Side-chain replacements in a minibinder against a bacterial STAS/SEC14 protein

The target is a bacterial STAS/SEC14 domain-containing protein, or possibly one domain of it. All structures and binding effects described here come from computation, not from measurement.

Target sequence: MDFRVSIPEGQDYVLIEVFKPITSNFALEFGCEARKLGEEFNLKKFLFDVRGAPNIQSVAKNYVFAYKELPEIKFPKSAISAFLLDQGDDSHEFIELAFKNAGYTLMSFTRQDEAIEWLKSH

Starting design: SNWSPAERKQKALDLLTAGLKHLAGLIKYVKDNVPGGDKRDQLLKDYTEDYQMLEKMYAEIAA

A model of the two together, with the target as the first chain:
Amino acid sequence: MDFRVSIPEGQDYVLIEVFKPITSNFALEFGCEARKLGEEFNLKKFLFDVRGAPNIQSVAKNYVFAYKELPEIKFPKSAISAFLLDQGDDSHEFIELAFKNAGYTLMSFTRQDEAIEWLKSH
Amino acid sequence: SNWSPAERKQKALDLLTAGLKHLAGLIKYVKDNVPGGDKRDQLLKDYTEDYQMLEKMYAEIAA
Repeated sequence: MDFRVSIPEGQDYVLIEVFKPITSNFALEFGCEARKLGEEFNLKKFLFDVRGAPNIQSVAKNYVFAYKELPEIKFPKSAISAFLLDQGDDSHEFIELAFKNAGYTLMSFTRQDEAIEWLKSH
Repeated sequence: SNWSPAERKQKALDLLTAGLKHLAGLIKYVKDNVPGGDKRDQLLKDYTEDYQMLEKMYAEIAA
């Protein structure tokens, strides 16, 4: 299993669990499934659990993903996203900056409880 | 956020500038810290190609 998209019981966010290193095509795949589930249940909050799933896209590919490809799959600009990272995993640093500059709302955490609290505050 | 066209252009240029700076730092780090050999050569090649791609994107947007 490469990833799993679900709505945890009693929660108002979509959970995306990613189990492999992240390429552009793979990110489009799980991003699209996250968008579909969010639309189906009218949810705007997303928790991307990418612990153990480093971002292996080049810097140029990160730019193209945030500015071109993510809009093409219609991931909503109104989305509020939390990224749950392994401590010391800096592989997502540039893509996070790219998302923010492209107008998406996100924040990164190494603790799941803090990520969930941040999502609840919105 | 809904950026104006001018703000969106400037945000993209700012991001590409940050990417160029990041890659320049990675290239310097590899030159200073990674022993010579195939791994070092491949890292420098990959980062330099990525840097050149970002320069081209910047020029196209700024034009």

The 63-residue binder lays two helices against a mostly helical patch of the target. On helix 1, Ala12, Leu15 and Leu16 gather around target Tyr63, with Leu15 also reaching target Tyr67, Phe94, Leu97, Ala98 and Asn101. Farther along, Leu23 meets target Val59. On helix 2, Asp50 hydrogen-bonds to the backbone of target Val59 and Ala60, while Met53, Leu54 and Met57 together cover target Val59, Ala60 and Tyr63.

Each variant is built on, and compared with, the best design so far, called the template. Residues belong to the binder unless marked as the target's.

(1) Where p.Trp3Met and p.Leu23Tyr are made, predicted affinity slips. In the template, loop residue Trp3 grazes target Asn101, Ala102 and Gly103, and Leu23 rests on target Val59. The variant has no reliable pose, so its contacts cannot show which replacement hurts.

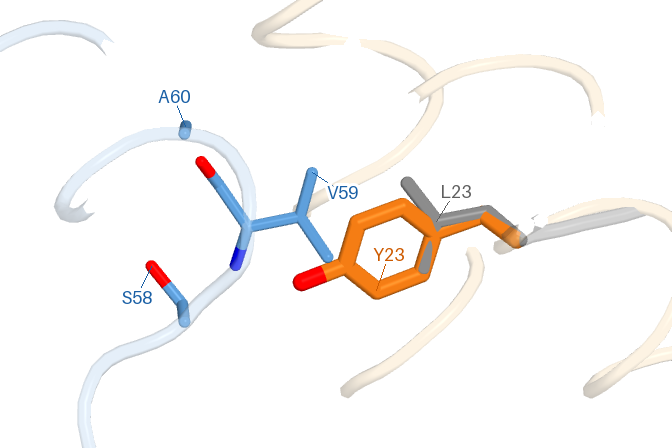
Replacement p.Leu23Tyr is overlaid on the template's pose near target Ser58, Val59 and Ala60, with the old side chain gray, the new one orange and target residues blue. Here and below, any dashes link polar atoms that lie close in one sampled model; a bond that most other predictions lack is treated as absent in the text.

(2) With p.Trp3Tyr and p.Ala18Asp, the binder is predicted to hold the target less firmly. Ala18, on helix 1, lies at the edge of target Phe94 and Leu97. No dependable pose emerges, but a carboxylate may be costly beside those nonpolar groups, and the loop change could also contribute.

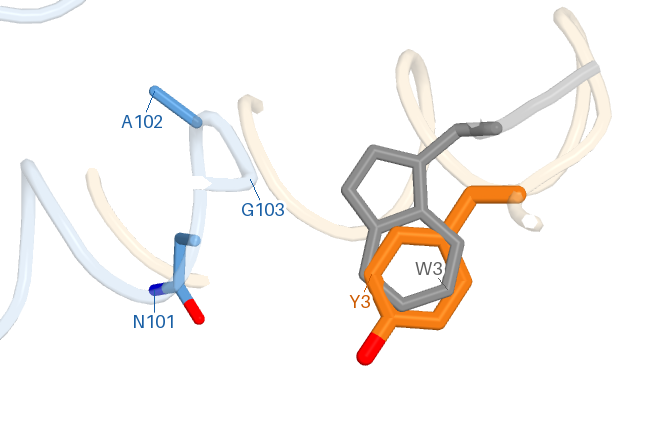
Replacement p.Trp3Tyr beside target Asn101, Ala102 and Gly103.

(3) The prediction is that p.Gly19Val with p.Leu23Trp weakens binding. Gly19, one helical turn from Leu23, just reaches target Val59 and Phe94. Both replacements add bulk to the same face of helix 1, which may explain why the variant cannot be placed with confidence.

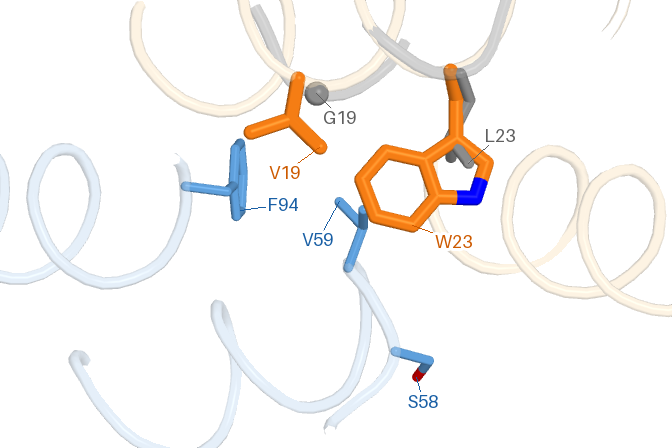
Overlay of p.Gly19Val and p.Leu23Trp near target Ser58, Val59 and Phe94.

(4) Where p.Leu23Val is made, predicted affinity climbs sharply. Valine rests against target Val59 just as leucine does, so the contacts alone do not explain the gain. Perhaps the shorter side chain lets the helix settle more comfortably. This variant becomes the template.

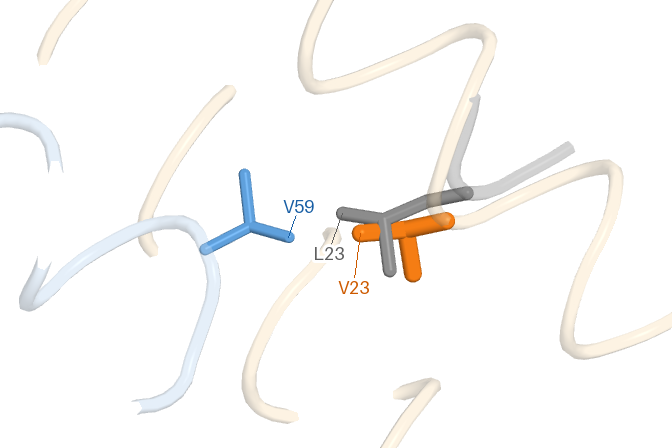
Replacement p.Leu23Val beside target Val59.

(5) With p.His22Leu, the modelled binder holds the target far more firmly. On helix 1, histidine only skims target Val59, whereas leucine packs against both it and target Phe94. Elsewhere, Asp50 gains a hydrogen bond to target Ser58, and Arg8 no longer sits near the like charge of target Lys77. The benefit may come from the new packing or from removing an awkward ring. Leu22 joins the template.

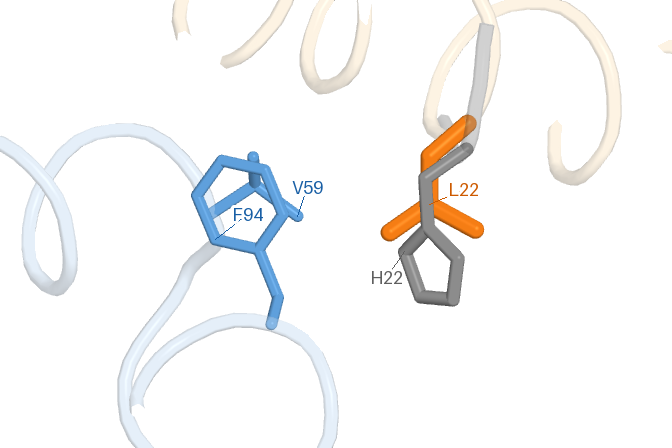
Replacement p.His22Leu beside target Val59 and Phe94.

(6) The expectation is that p.Leu26Arg leaves binding about unchanged. Leu26, on helix 1, has no lasting contact with the target, and arginine merely brushes target Val59, suggesting a peripheral position. Trp3 loses its packing against target Asn101 and Asp50 its bond to target Ser58, with little net effect. The template keeps leucine.

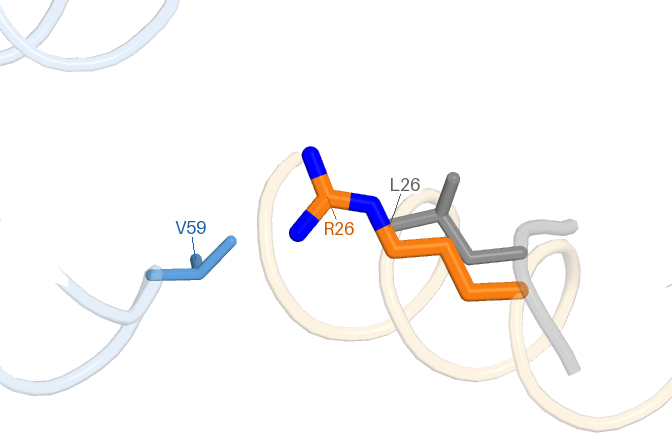
Replacement p.Leu26Arg beside target Val59.

(7) Where p.Gly19Gln and p.Met57Tyr are made, computed affinity falls steeply. Flexible Met57 lies across target Ala60, Tyr63 and Val64, where a rigid ring may fit poorly, and glutamine needs room that glycine does not. Without a trustworthy pose, either explanation remains possible.

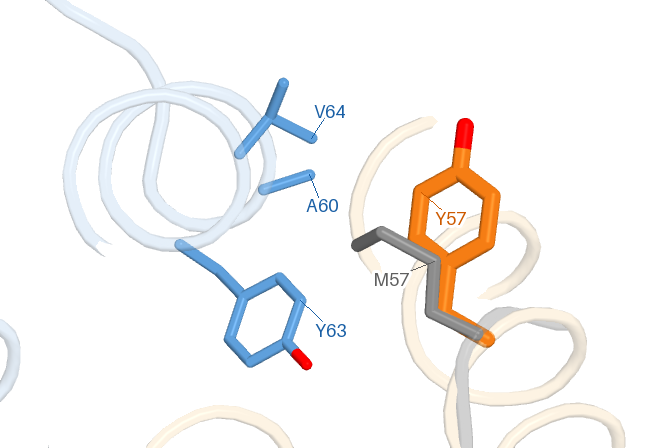
Overlay of p.Met57Tyr near target Ala60, Tyr63 and Val64.

(8) With p.Lys11Phe and p.Gly19Trp, the binder is expected to hold the target much less firmly. Lys11, on helix 1, lies against target Asn101 and shares a backbone hydrogen bond with it. The variant's placement is uncertain. Phenylalanine might disturb that contact, while tryptophan might crowd target Val59 and Phe94.

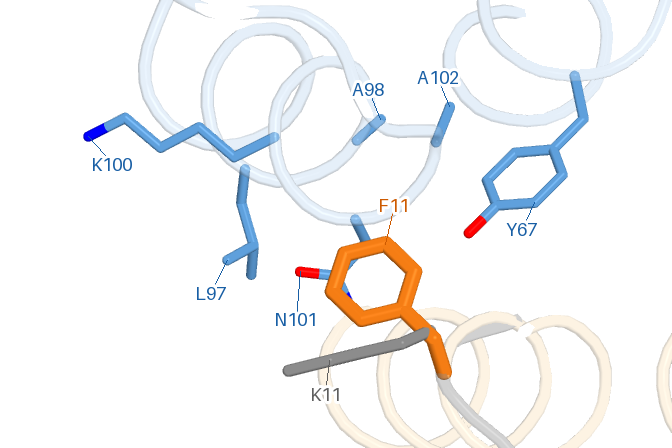
Overlay of p.Lys11Phe near target Tyr67, Leu97 and Asn101.

(9) The prediction is that p.Val23Phe greatly weakens binding. Valine's packing against target Val59 gives way to a complex with no clear pose. As a lone replacement, this suggests that position 23 needs compactness as well as nonpolar character, consistent with the earlier tyrosine and tryptophan variants.

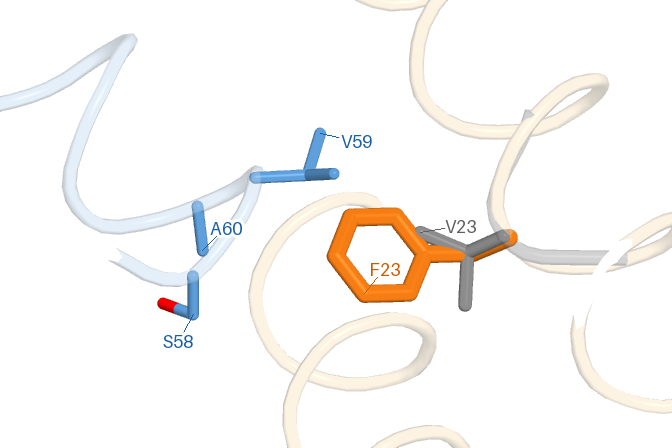
Overlay of p.Val23Phe near target Ser58, Val59 and Ala60.

(10) Where p.Leu16Ile and p.Val23Tyr are made, predicted affinity drops sharply. The original side chains meet target Tyr63 and Val59 respectively, but the new ones cannot be reliably located. Another ring at position 23 is a plausible cause, although isoleucine's different branching may also matter.

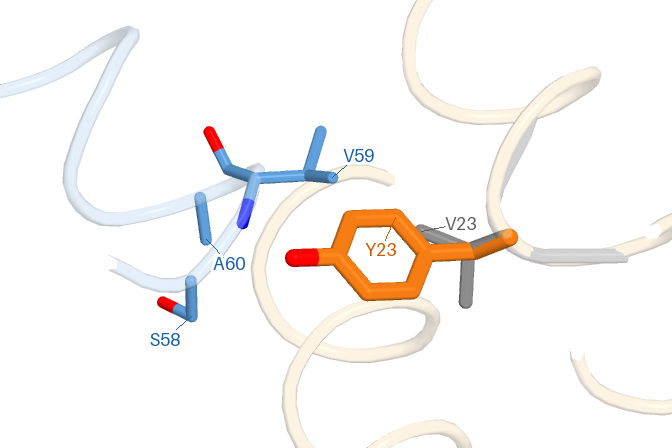
Overlay of p.Val23Tyr near target Ser58, Val59 and Ala60.

(11) With p.Leu15Phe and p.Asp50Leu, the modelled grip is far looser. Leu15 is already surrounded by target residues including Tyr63, Tyr67 and Phe94, so a ring may overfill its site. At position 50, a leucine side chain cannot accept the hydrogen bonds that aspartate takes from target Ser58, Val59 and Ala60. No convincing pose separates these effects.

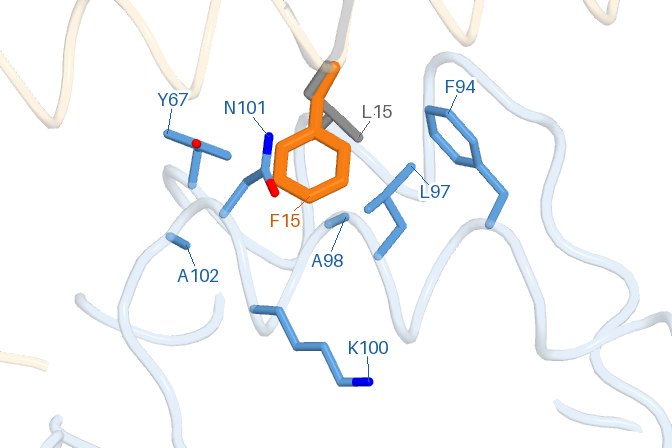
Overlay of p.Leu15Phe near target Tyr67, Phe94, Leu97 and Asn101.

(12) The calculation indicates that p.Gly19Arg severely weakens binding. The variant has no settled pose, and here position 19 alone is responsible. Glycine's faint contact with target Val59 and Phe94 probably marks a close approach, with little space for a long, charged side chain.

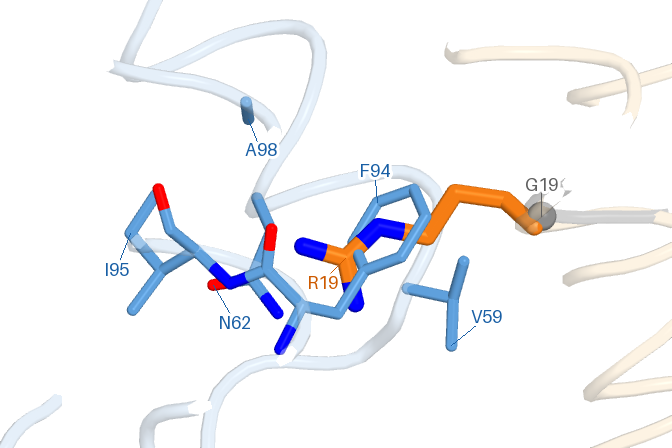
Overlay of p.Gly19Arg near target Val59, Asn62 and Phe94.

(13) Where p.Trp3Leu and p.Leu16Val are made, computed affinity falls a long way. Trp3 in this template lies against target Asn101 and Gly103, contacts that the smaller leucine fails to keep. Val16 still meets target Tyr63, as Ile61 now does, but Asp50 loses its bond to target Ser58. Losing the broad indole ring may matter, though the pair does not isolate it.

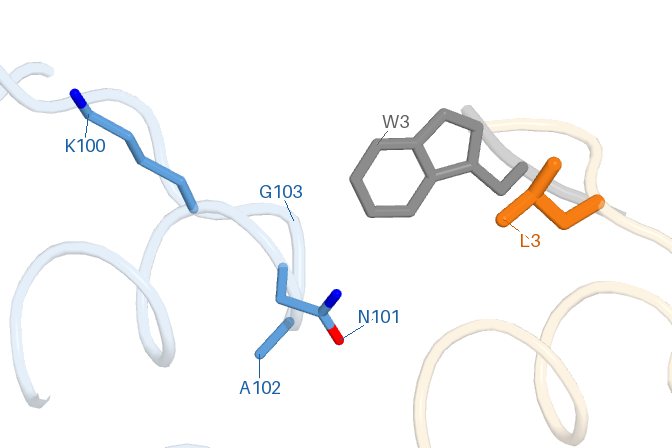
Replacement p.Trp3Leu beside target Lys100, Asn101, Ala102 and Gly103.

(14) With p.Leu22Gln and p.Ile61Val, the binder is predicted to hold the target more firmly. Gln22 keeps the packing against target Val59 but gives up target Phe94, so that contact appears dispensable. Position 61, late in helix 2, only grazes target Tyr63 before and after, and Asp50 shifts its packing from target Val59 to Ala60. These changes do not clearly explain the gain. Both replacements enter the template.

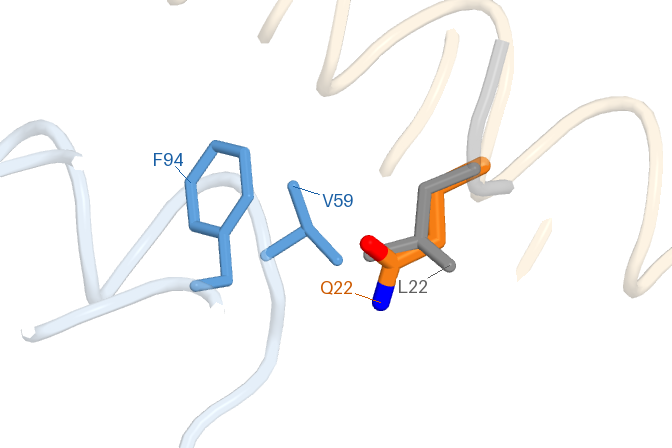
Replacement p.Leu22Gln beside target Val59 and Phe94.

(15) The expectation is that p.Met53Leu leaves binding essentially unchanged. Both side chains cover target Ala60, whose methyl group seems equally suited to either medium-sized nonpolar partner. The template retains methionine.

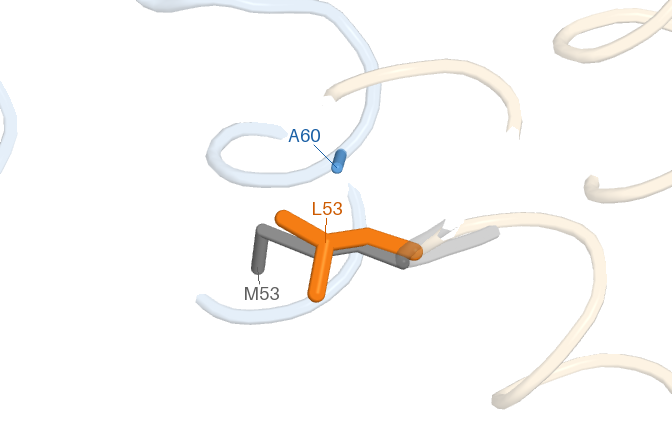
Replacement p.Met53Leu beside target Ala60.

(16) Where p.Gly19Lys is made, predicted affinity plunges. As with arginine, no reliable pose remains. Lysine presumably brings too much bulk, along with a charge, to the nonpolar surface of target Val59 and Phe94.

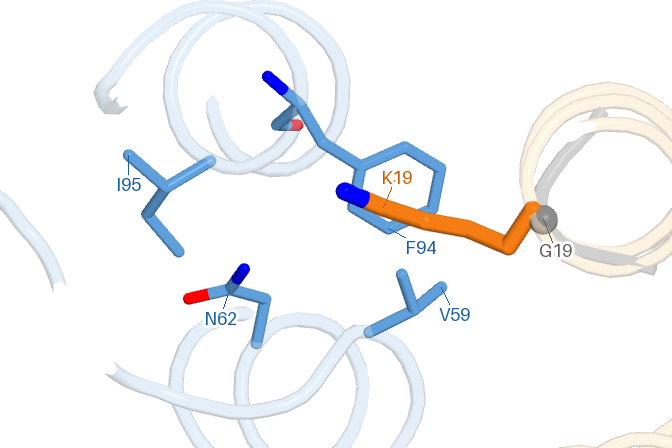
Overlay of p.Gly19Lys near target Val59, Asn62 and Phe94.

(17) With p.Leu16Ala and p.Asp50Ala, the modelled binder holds the target much less firmly. Its placement is unresolved, but alanine would offer less surface to target Tyr63 at position 16, and no carboxylate for target Ser58, Val59 and Ala60 at position 50. Either loss could be important.

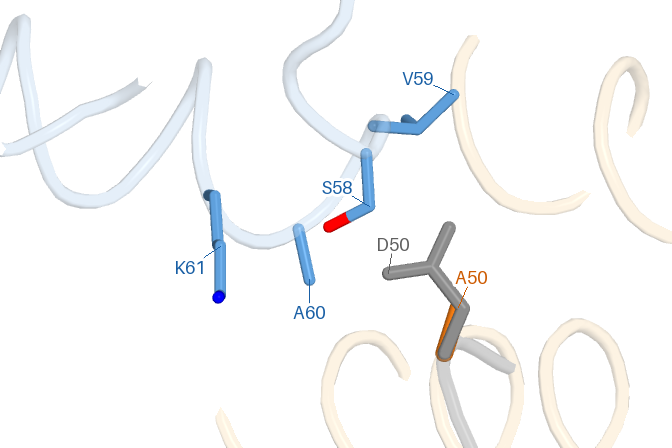
Overlay of p.Asp50Ala near target Ser58, Val59, Ala60 and Lys61.

(18) The prediction is that p.Leu15Ala with p.Met57Leu strengthens binding. Ala15 retains only target Tyr63 and Asn101 from leucine's broad set of partners, and Leu57 keeps target Tyr63 and Val64 while leaving target Ala60. Asp50 loses its bond to target Ser58 and shifts its packing back to target Val59. The reduced contacts do not account for the gain, although less crowding might. The two replacements share the credit and pass into the template.

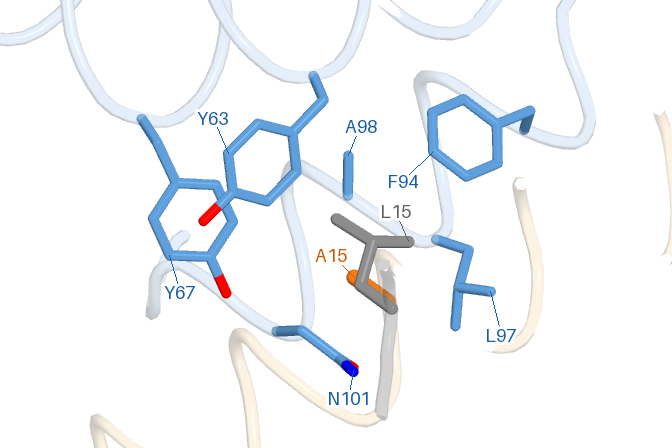
Replacement p.Leu15Ala beside target Tyr63, Tyr67, Phe94 and Asn101.

(19) Where p.Asp50Gln is made, computed affinity drops steeply. Aspartate bonds to the backbone of both target Val59 and Ala60. Glutamine keeps only the bond to target Val59 and leans on target Ser58. A short, charged carboxylate probably caps the exposed backbone amides at the start of this target helix better than a longer, neutral side chain does.

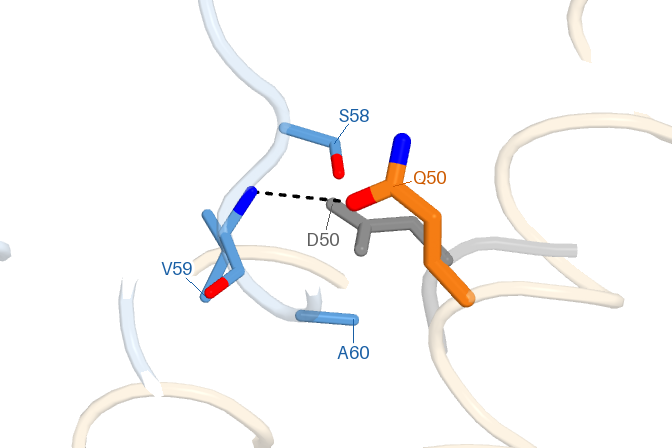
Replacement p.Asp50Gln beside target Ser58, Val59 and Ala60.

The best design overall is variant 18, which carries p.Leu15Ala, p.His22Gln, p.Leu23Val, p.Met57Leu and p.Ile61Val. It is predicted to bind far better than the starting design, and its interface is modelled with confidence.

Final design: SNWSPAERKQKALDALTAGLKQVAGLIKYVKDNVPGGDKRDQLLKDYTEDYQMLEKLYAEVAA

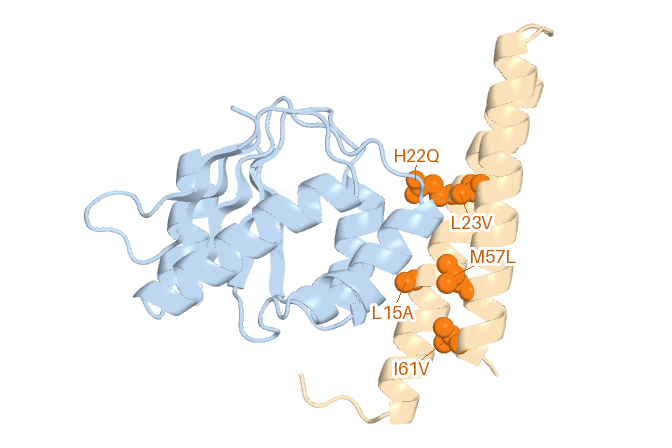
The final complex, with the target pale blue, the binder pale orange and side chains that differ from the start as orange spheres.

For this target, the predictions favor a compact nonpolar face anchored by Asp50, which bonds to the backbone of target Val59 and Ala60. Those target residues are covered by Val23, Leu54, and methionine or leucine at position 53. Around target Tyr63, the preferred set is Ala15, Leu16 and Leu57, with Ala12 against target Tyr67. Trp3 and Lys11 engage target Asn101, though both are changed only alongside other positions. Position 22 fares better with leucine, or glutamine paired with Val61, than with histidine.

The predictions also favor keeping glycine at position 19, and avoiding aromatic rings at position 23 and the loss of the carboxylate at position 50. On this surface, fit appears to matter more than added bulk.